Biochemist: This site on the DUF2793 domain-containing protein from Hahella is mostly loop, with small residues and backbone groups alongside charged side chains. How does an antibody grip that while paying for the water it displaces?

The target sequence: MSARTDPNLGLNYGWSTGESGWAAGMDANLKRLGALVGLSVKGRHTSAPPATAQEGDRYLIPVNATGEWENKAGQVAVRIQNAWDYYTPQTGWLCFVEEEARLCAYTGTDWSAGVSL

The starting Fv: VH: DVQLQESGPSLVKPSQTLSLTCSVTGDSITSYNWSWIRKFPGNRLEYMGYVYNKGNAYYNPSLKSRISITRDTSKNQYYLDLNSVTTEDTATYYCANAAGDYWGQGTLVTVSA VL: DIVLTQSPATLSVTPGNSVSLSCRASQSVYLQLHWYQQKSHESPRLLIKYAKERVSGIPSRFRGRGRGTRFRLSINSVETEDFGMYFCQQILESPLTFGGGTKLEIK

A model of the two together, with the target as the first chain:
Amino acid sequence: MSARTDPNLGLNYGWSTGESGWAAGMDANLKRLGALVGLSVKGRHTSAPPATAQEGDRYLIPVNATGEWENKAGQVAVRIQNAWDYYTPQTGWLCFVEEEARLCAYTGTDWSAGVSL
Amino acid sequence: DVQLQESGPSLVKPSQTLSLTCSVTGDSITSYNWSWIRKFPGNRLEYMGYVYNKGNAYYNPSLKSRISITRDTSKNQYYLDLNSVTTEDTATYYCANAAGDYWGQGTLVTVSA
Amino acid sequence: DIVLTQSPATLSVTPGNSVSLSCRASQSVYLQLHWYQQKSHESPRLLIKYAKERVSGIPSRFRGRGRGTRFRLSINSVETEDFGMYFCQQILESPLTFGGGTKLEIK
Repeated sequence: MSARTDPNLGLNYGWSTGESGWAAGMDANLKRLGALVGLSVKGRHTSAPPATAQEGDRYLIPVNATGEWENKAGQVAVRIQNAWDYYTPQTGWLCFVEEEARLCAYTGTDWSAGVSL
Repeated sequence: DVQLQESGPSLVKPSQTLSLTCSVTGDSITSYNWSWIRKFPGNRLEYMGYVYNKGNAYYNPSLKSRISITRDTSKNQYYLDLNSVTTEDTATYYCANAAGDYWGQGTLVTVSA
Repeated sequence: DIVLTQSPATLSVTPGNSVSLSCRASQSVYLQLHWYQQKSHESPRLLIKYAKERVSGIPSRFRGRGRGTRFRLSINSVETEDFGMYFCQQILESPLTFGGGTKLEIK
């Protein structure tokens, strides 16, 4: 549907005038923006997908995670549409970790220890 | 608008299976994770287990050999089966979503000969 | 299992006064703790999620504090409808255990 994908966030753009079917690409953009703009996570010490998660809850997946989160350490997990969406961070992404009250950055290999706010 | 209602027997004999139904209205049961919680005389709450929206379940280890939580998406219901009950299983049983936003009214189940 | 210890077991208060209820965890649960209210003959009602976030519709007189192993629920200027049982629940790991409860009663 989209003609192009942006190299920084992976957003779809460049549809032709009058092109049908663009709504799916736009919906994917909106979900991605909603997940990542103003990124704030409940925590980074939850080792398995919490059964208690509500729509919109976000987590940083820790090392040694289990269940559906197995082998996804470092990714951002977002509870949306009754499922988990996963986003792999890129260097320089910022994330507020609510359970620690810290602003953290992705360094390219891991999320930093962060700065207390 | 999500509403939950427990149904089932109020009296069960020792050694039998306690079977309860939670009927969900206002949304599909695939929209949430669902749980069973019971409250003993003396106000102690016990989290019995939950079923994920994909159908897999987790059980409290204290009950794991006796408990089954299942669902029927076509009826929009989920179920508790607790085998080999004793008088110590007398409690008020609640269905609830796992996040804790929606609870049934509770049903008292007495286990007695 | 993570054990949650609530204190006091019973708290008597005159309406209009403020109270603070305690919940202590046997190990850190970070902010992964909920508070519930249960009045006589009612189902539990979620008040506070993630230690400090009031659920929509919960009056601002309810306030959650704490992290790690020590948590408190404050009720400023207790109203007559606030009497009943209060439970904490940890949501960090299964089984999702509850505290033993605090009964808030009229003095």

Structural biologist: We can compare mutations with the baseline, the best design so far. All structures and binding changes here come from computational prediction, with nothing measured. Numbering is sequential along each chain, and antibody residues carry VH or VL; the rest are the target's.

Biochemist: In what direction, if any, would VL Tyr30 to Phe move binding?

Structural biologist: Predicted binding stays put, and so does the baseline. Either ring in CDR-L1 packs against His45 and Glu99, so the hydroxyl seems dispensable, although VL Gln32 loses its hydrogen bond to Glu99.

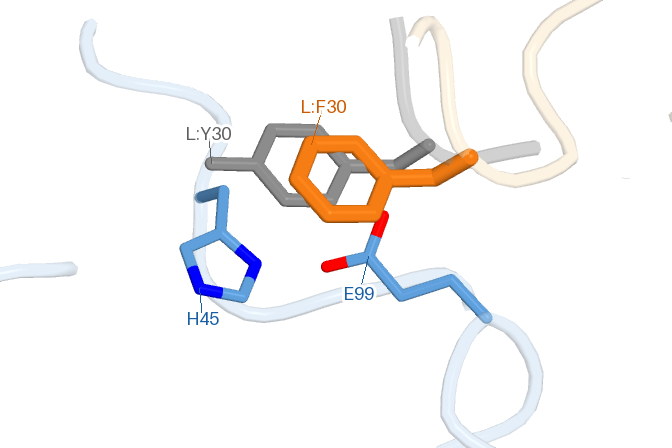
VL Tyr30 to Phe beside His45 and Glu99, with the old side chain gray, the new one orange and target residues blue. These views use one predicted model apiece and draw its polar contacts as dashes; the description keeps to bonds found in a majority of the models.

Biochemist: Would ordering VH Asn33 to Ser with VH Ala99 to Gly give me a better binder?

Structural biologist: No, a far worse one is predicted. VH Asn33 in CDR-H1 hydrogen-bonds to the Ala51 backbone, and VH Ala99 in CDR-H3 rests against Gln54. Trimming both leaves no reliable binding pose, and I can't separate their effects.

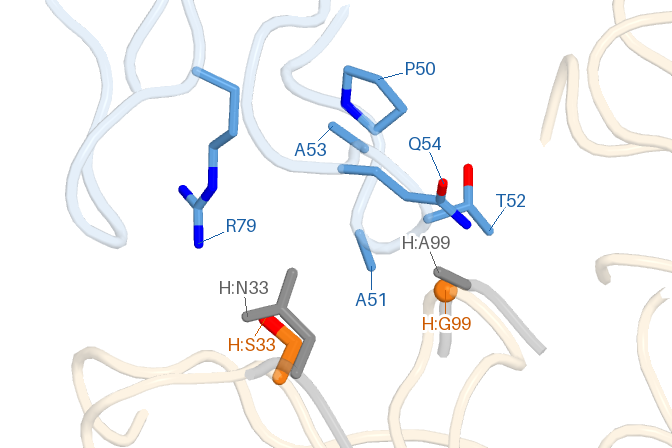
VH Asn33 to Ser and VH Ala99 to Gly, with target residues Pro50 through Gln54 and Arg79.

Biochemist: Rate VH Tyr52 to Arg plus VL Ile91 to Trp: helps, hurts, or neutral?

Structural biologist: It hurts badly in the model. VH Tyr52 in CDR-H2 bonds to the Pro49 backbone and touches Ala51, while VL Ile91 in CDR-L3 meets Thr52. The variant has no convincing placement; either the charge or the bulk could be responsible.

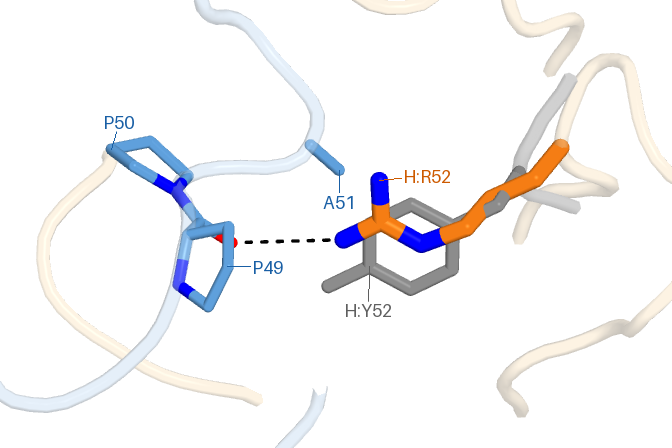
VH Tyr52 to Arg near Pro49, Pro50 and Ala51.

Biochemist: Predict how VH Asp101 to Leu with VL Leu96 to Tyr shifts affinity.

Structural biologist: Upward; affinity likely rises, and this becomes the baseline. In CDR-H3, leucine trades aspartate's hydrogen bond to Gln54 for packing. In CDR-L3, VL Leu96 only grazes Thr52, whereas tyrosine lies against Ala51 and Thr52 and bonds to the Ala51 backbone. Hydrogen bonds also appear from the VH Tyr32 backbone to Asn82 and from VL Gln32 to the Lys42 backbone. This step alone can't divide the credit.

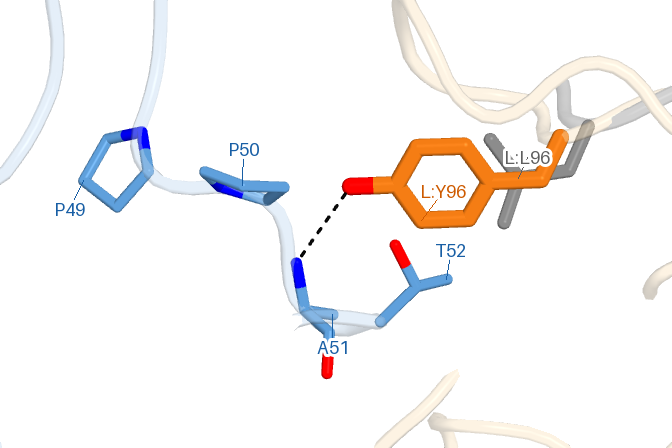
VL Leu96 to Tyr beside target residues Pro49 through Thr52.

Biochemist: Would returning VL Tyr96 to Leu, keeping VH Leu101, disrupt binding?

Structural biologist: Yes, predicted binding weakens, so tyrosine stays. Leucine gives up the bond and packing at Ala51, and new contact there from VH Asn33 doesn't compensate. The backbone bond to Asn82 also shifts from VH Tyr32 to VH Ser31. This isolates a benefit from tyrosine, probably its reach and hydroxyl, while leaving the value of VH Leu101 open.

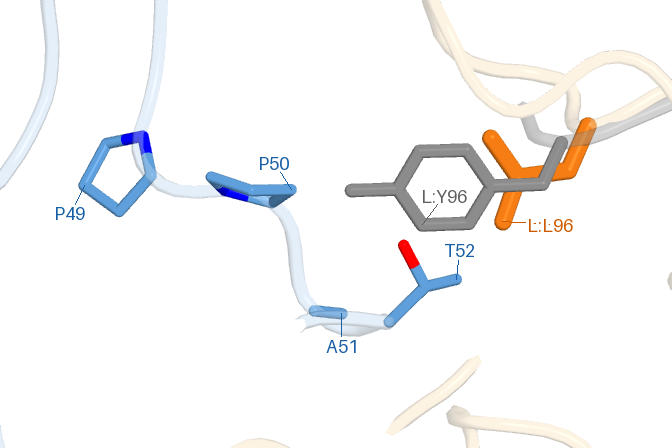
VL Tyr96 to Leu beside target residues Pro49 through Thr52.

Biochemist: Which way would VH Tyr50 to Arg move binding?

Structural biologist: Sharply downward, by prediction. This CDR-H2 ring covers Ala51, and with arginine the complex can't be modelled confidently. A small methyl group presumably suits an aromatic face better than a flexible, charged chain.

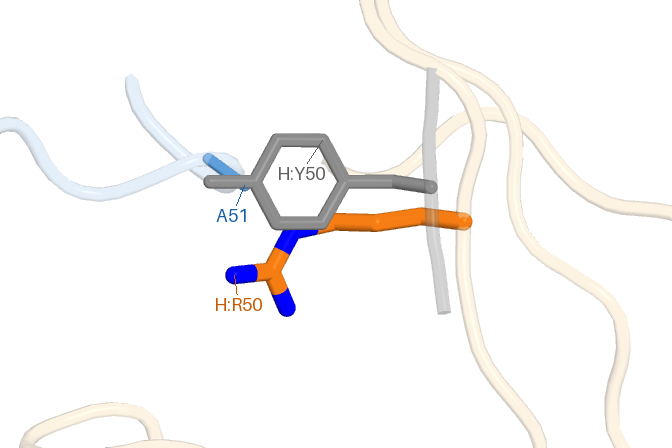
VH Tyr50 to Arg next to Ala51.

Biochemist: Would ordering VH Ala99 to Tyr with VL Tyr50 to Gln get me a better binder?

Structural biologist: No, expect a much worse one. In the baseline, VH Ala99 touches Gln54, and VL Tyr50 in CDR-L2 packs against Lys42 and Asp57 while hydrogen-bonding to Asp57 and Tyr59. No dependable pose survives. Crowding at the first position or losing the ring at the second could explain it.

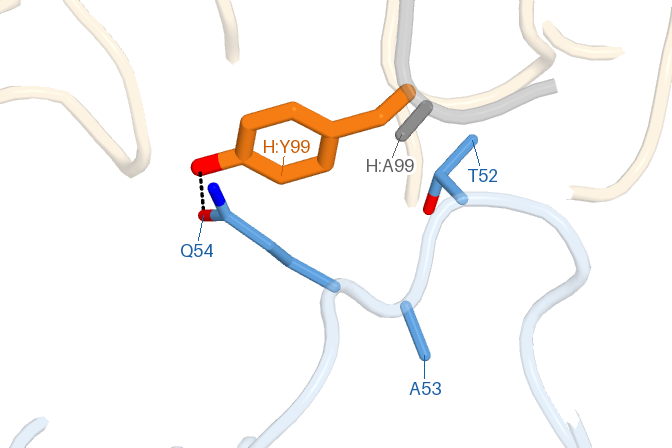
VH Ala99 to Tyr near Thr52, Ala53 and Gln54.

Biochemist: How do you rate VL Tyr50 to Phe?

Structural biologist: It helps predicted binding and is carried forward. The ring still lies against Lys42 and Asp57, but the bonds to Asp57 and Tyr59 vanish. Again VH Ser31 replaces VH Tyr32 in bonding to Asn82. The contacts don't explain the gain; perhaps the hydroxyl's bonds fail to repay the cost of taking it out of water.

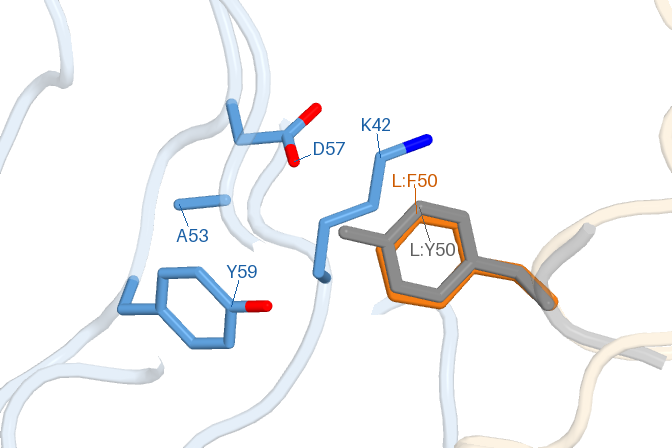
VL Tyr50 to Phe among Lys42, Ala53, Asp57 and Tyr59.

Biochemist: Predict the direction of affinity for VH Ser31 to Phe.

Structural biologist: Downward; affinity likely drops, so serine stays. This CDR-H1 residue bonds to Asn82 through its backbone either way, and the ring adds no contact. VH Tyr52 loses touch with Pro49 and Ala51, suggesting that the bulk disturbs neighboring loops.

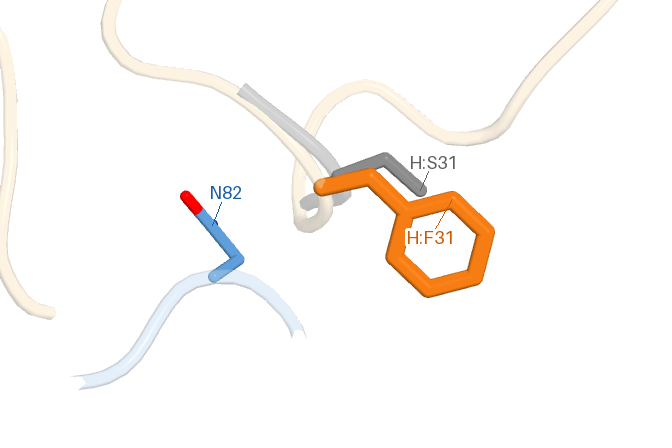
VH Ser31 to Phe next to Asn82.

Biochemist: Would VL Tyr30 to Arg disrupt binding?

Structural biologist: Yes, severely, according to the prediction. Arginine might seem a natural partner for Glu99, but replacing the ring that covers His45 and Glu99 leaves no credible pose. Flat packing apparently matters more here than complementary charge.

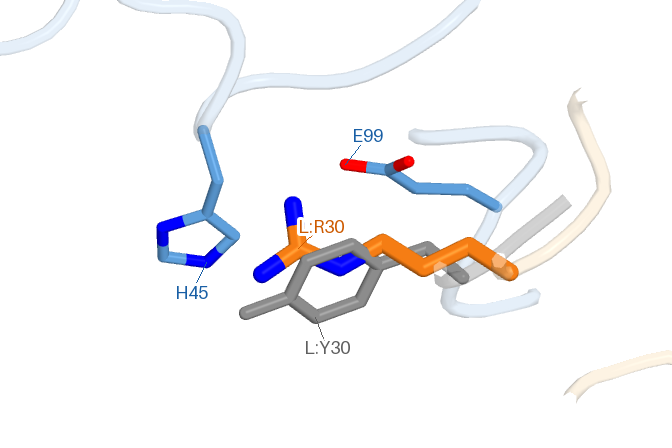
VL Tyr30 to Arg beside His45 and Glu99.

Biochemist: In what direction would VH Asn53 to Ile move binding?

Structural biologist: Downward in the model, so it is dropped. This CDR-H2 asparagine packs against Asn82 and bonds to its backbone. Isoleucine cannot make that side-chain bond and hardly reaches the residue, and the VH Tyr52 contacts disappear too. The spot seems to need a polar partner.

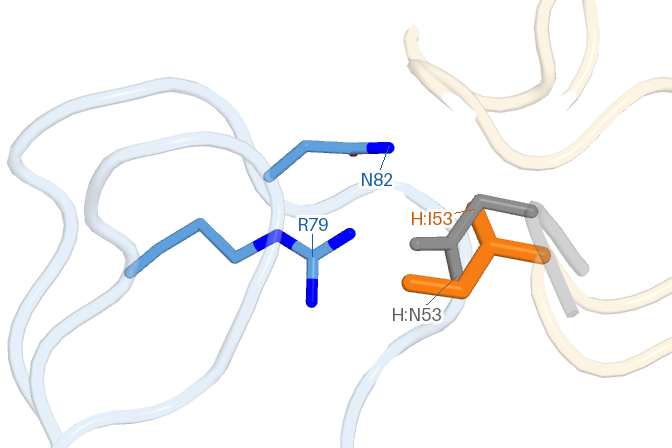
VH Asn53 to Ile near Arg79 and Asn82.

Biochemist: Would ordering VH Ala99 to His give me a better binder than I have now?

Structural biologist: No, the prediction is far worse. Histidine keeps contact with Gln54, adds a hydrogen bond to it and reaches Thr52, but VH Leu101 comes away from Gln54. I infer that space is tight, so the added contacts come at the expense of overall fit.

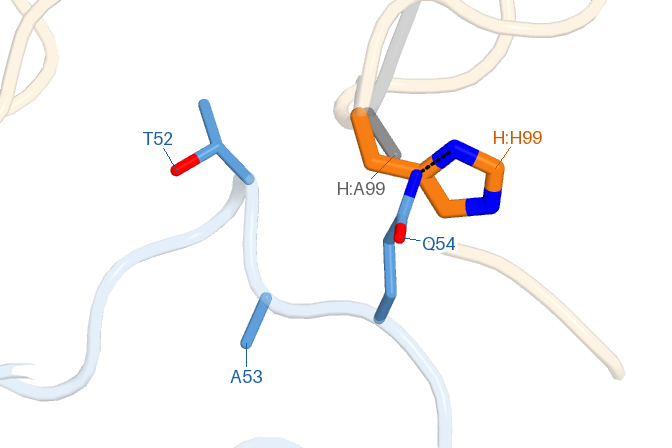
VH Ala99 to His near Thr52, Ala53 and Gln54.

Biochemist: Does VL Tyr30 to Gly help, hurt, or do nothing?

Structural biologist: It hurts computed binding greatly. With no side chain to lay against His45 and Glu99, the antibody finds no well-defined position. Alongside the phenylalanine and arginine results, that points to a need for an aromatic ring.

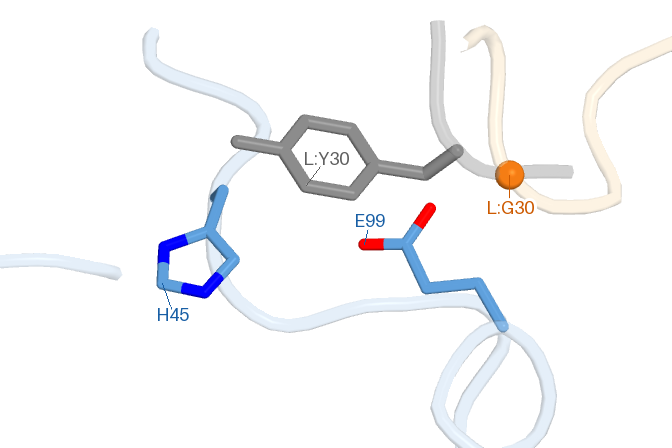
VL Tyr30 to Gly beside His45 and Glu99.

Biochemist: Predict how VL Leu31 to Arg shifts affinity.

Structural biologist: Upward; affinity likely rises, giving a new baseline. This CDR-L1 position keeps its packing on Glu99 and gains a hydrogen bond to the Glu98 backbone, although framework VL Arg67 loses its bond to the Glu99 backbone. A long, positive side chain plausibly suits this acidic loop, even without a modelled salt bridge.

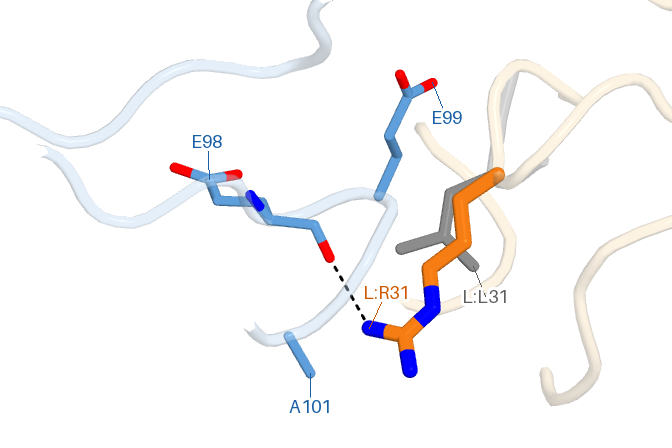
VL Leu31 to Arg near Glu98, Glu99 and Ala101.

Biochemist: On this baseline, would VL Tyr30 to Phe disrupt binding?

Structural biologist: No, predicted binding looks undisturbed. Phenylalanine again preserves the packing on His45 and Glu99. With nothing gained, tyrosine stays.

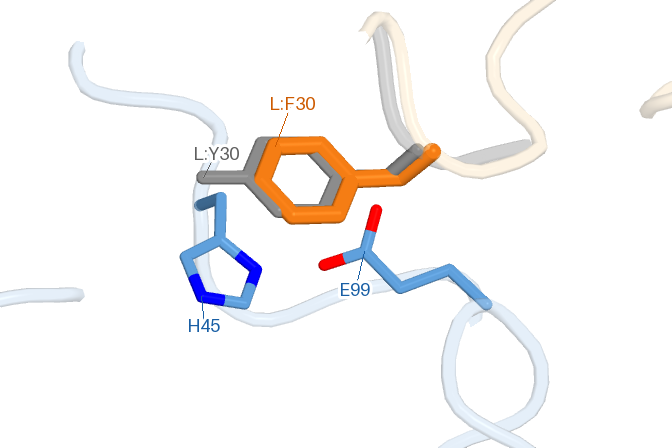
VL Tyr30 to Phe beside His45 and Glu99.

Biochemist: Where would VL Tyr30 to Phe together with VL Glu53 to Arg move binding?

Structural biologist: Steeply downward, in the prediction. The ring keeps its contacts, but CDR-L2 loses the salt bridge from VL Glu53 to Lys42 and puts a positive charge near that lysine. Since phenylalanine alone is neutral, I suspect the charge reversal.

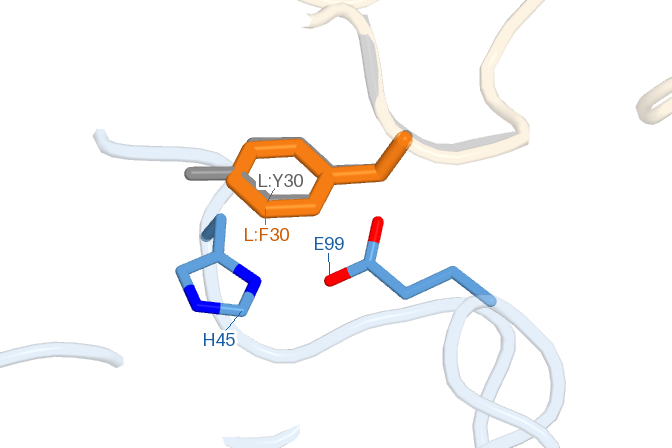
VL Tyr30 to Phe, one of the paired mutations, beside His45 and Glu99.

Biochemist: Would ordering VL Glu53 to Arg alone give me a better binder?

Structural biologist: No, a worse one is expected, though the drop is smaller than for the pair. Arginine now forms a salt bridge with Glu98, which glutamate would repel, but still sits near Lys42. Pairing with the lysine appears to matter more, so glutamate stays.

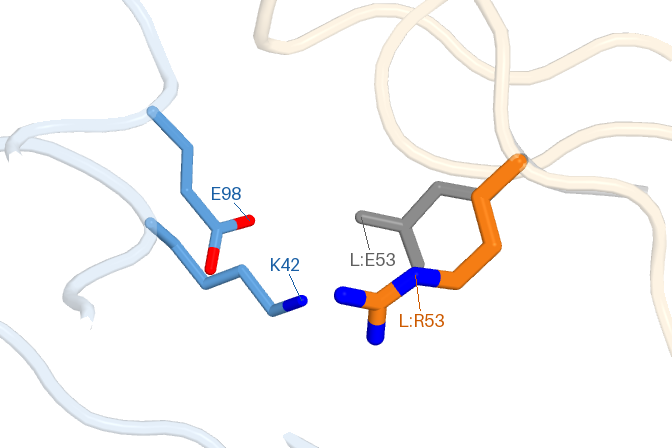
VL Glu53 to Arg with Lys42 and Glu98.

Biochemist: Which design comes out best overall?

Structural biologist: The one carrying VH Asp101 to Leu, VL Leu96 to Tyr, VL Tyr50 to Phe and VL Leu31 to Arg. It is predicted to bind far better than the start, with a confidently modelled interface.

Its sequence: VH: DVQLQESGPSLVKPSQTLSLTCSVTGDSITSYNWSWIRKFPGNRLEYMGYVYNKGNAYYNPSLKSRISITRDTSKNQYYLDLNSVTTEDTATYYCANAAGLYWGQGTLVTVSA VL: DIVLTQSPATLSVTPGNSVSLSCRASQSVYRQLHWYQQKSHESPRLLIKFAKERVSGIPSRFRGRGRGTRFRLSINSVETEDFGMYFCQQILESPYTFGGGTKLEIK

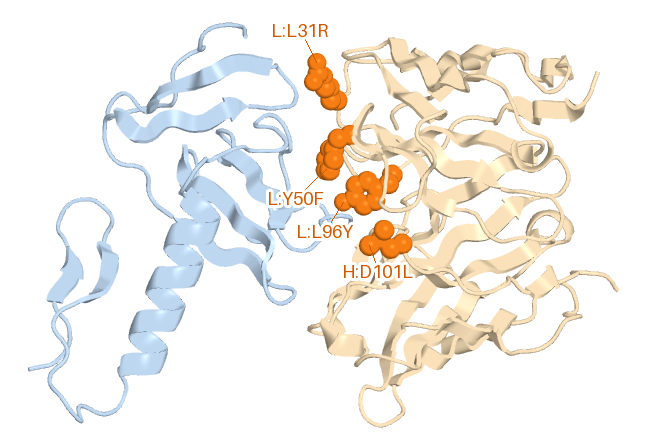
The whole final complex, with the target pale blue, the binder pale orange and side chains that differ from the start as orange spheres.

Biochemist: So what does this target want from a binder?

Structural biologist: The predictions favor aromatic packing backed by hydrogen bonds to the target's backbone. Around Ala51 and Thr52, that means tyrosines at VH 50 and VL 96, with VH Asn33 and VL Ile91 alongside. His45 and Glu99 want tyrosine or phenylalanine at VL 30, with arginine at VL 31 reaching Glu98. Lys42 prefers phenylalanine at VL 50 and an acid at VL 53, while Asn82 suits the amide of VH Asn53. Gln54 is held by VH Ala99, VH Leu101 and framework VL Lys49, though the last two are never tested alone.

The predictions argue against bulk at VH 31 and VH 99, arginine in place of the rings at VH 50 and VL 30, glycine at VL 30, and positive charge at VL 53 beside Lys42.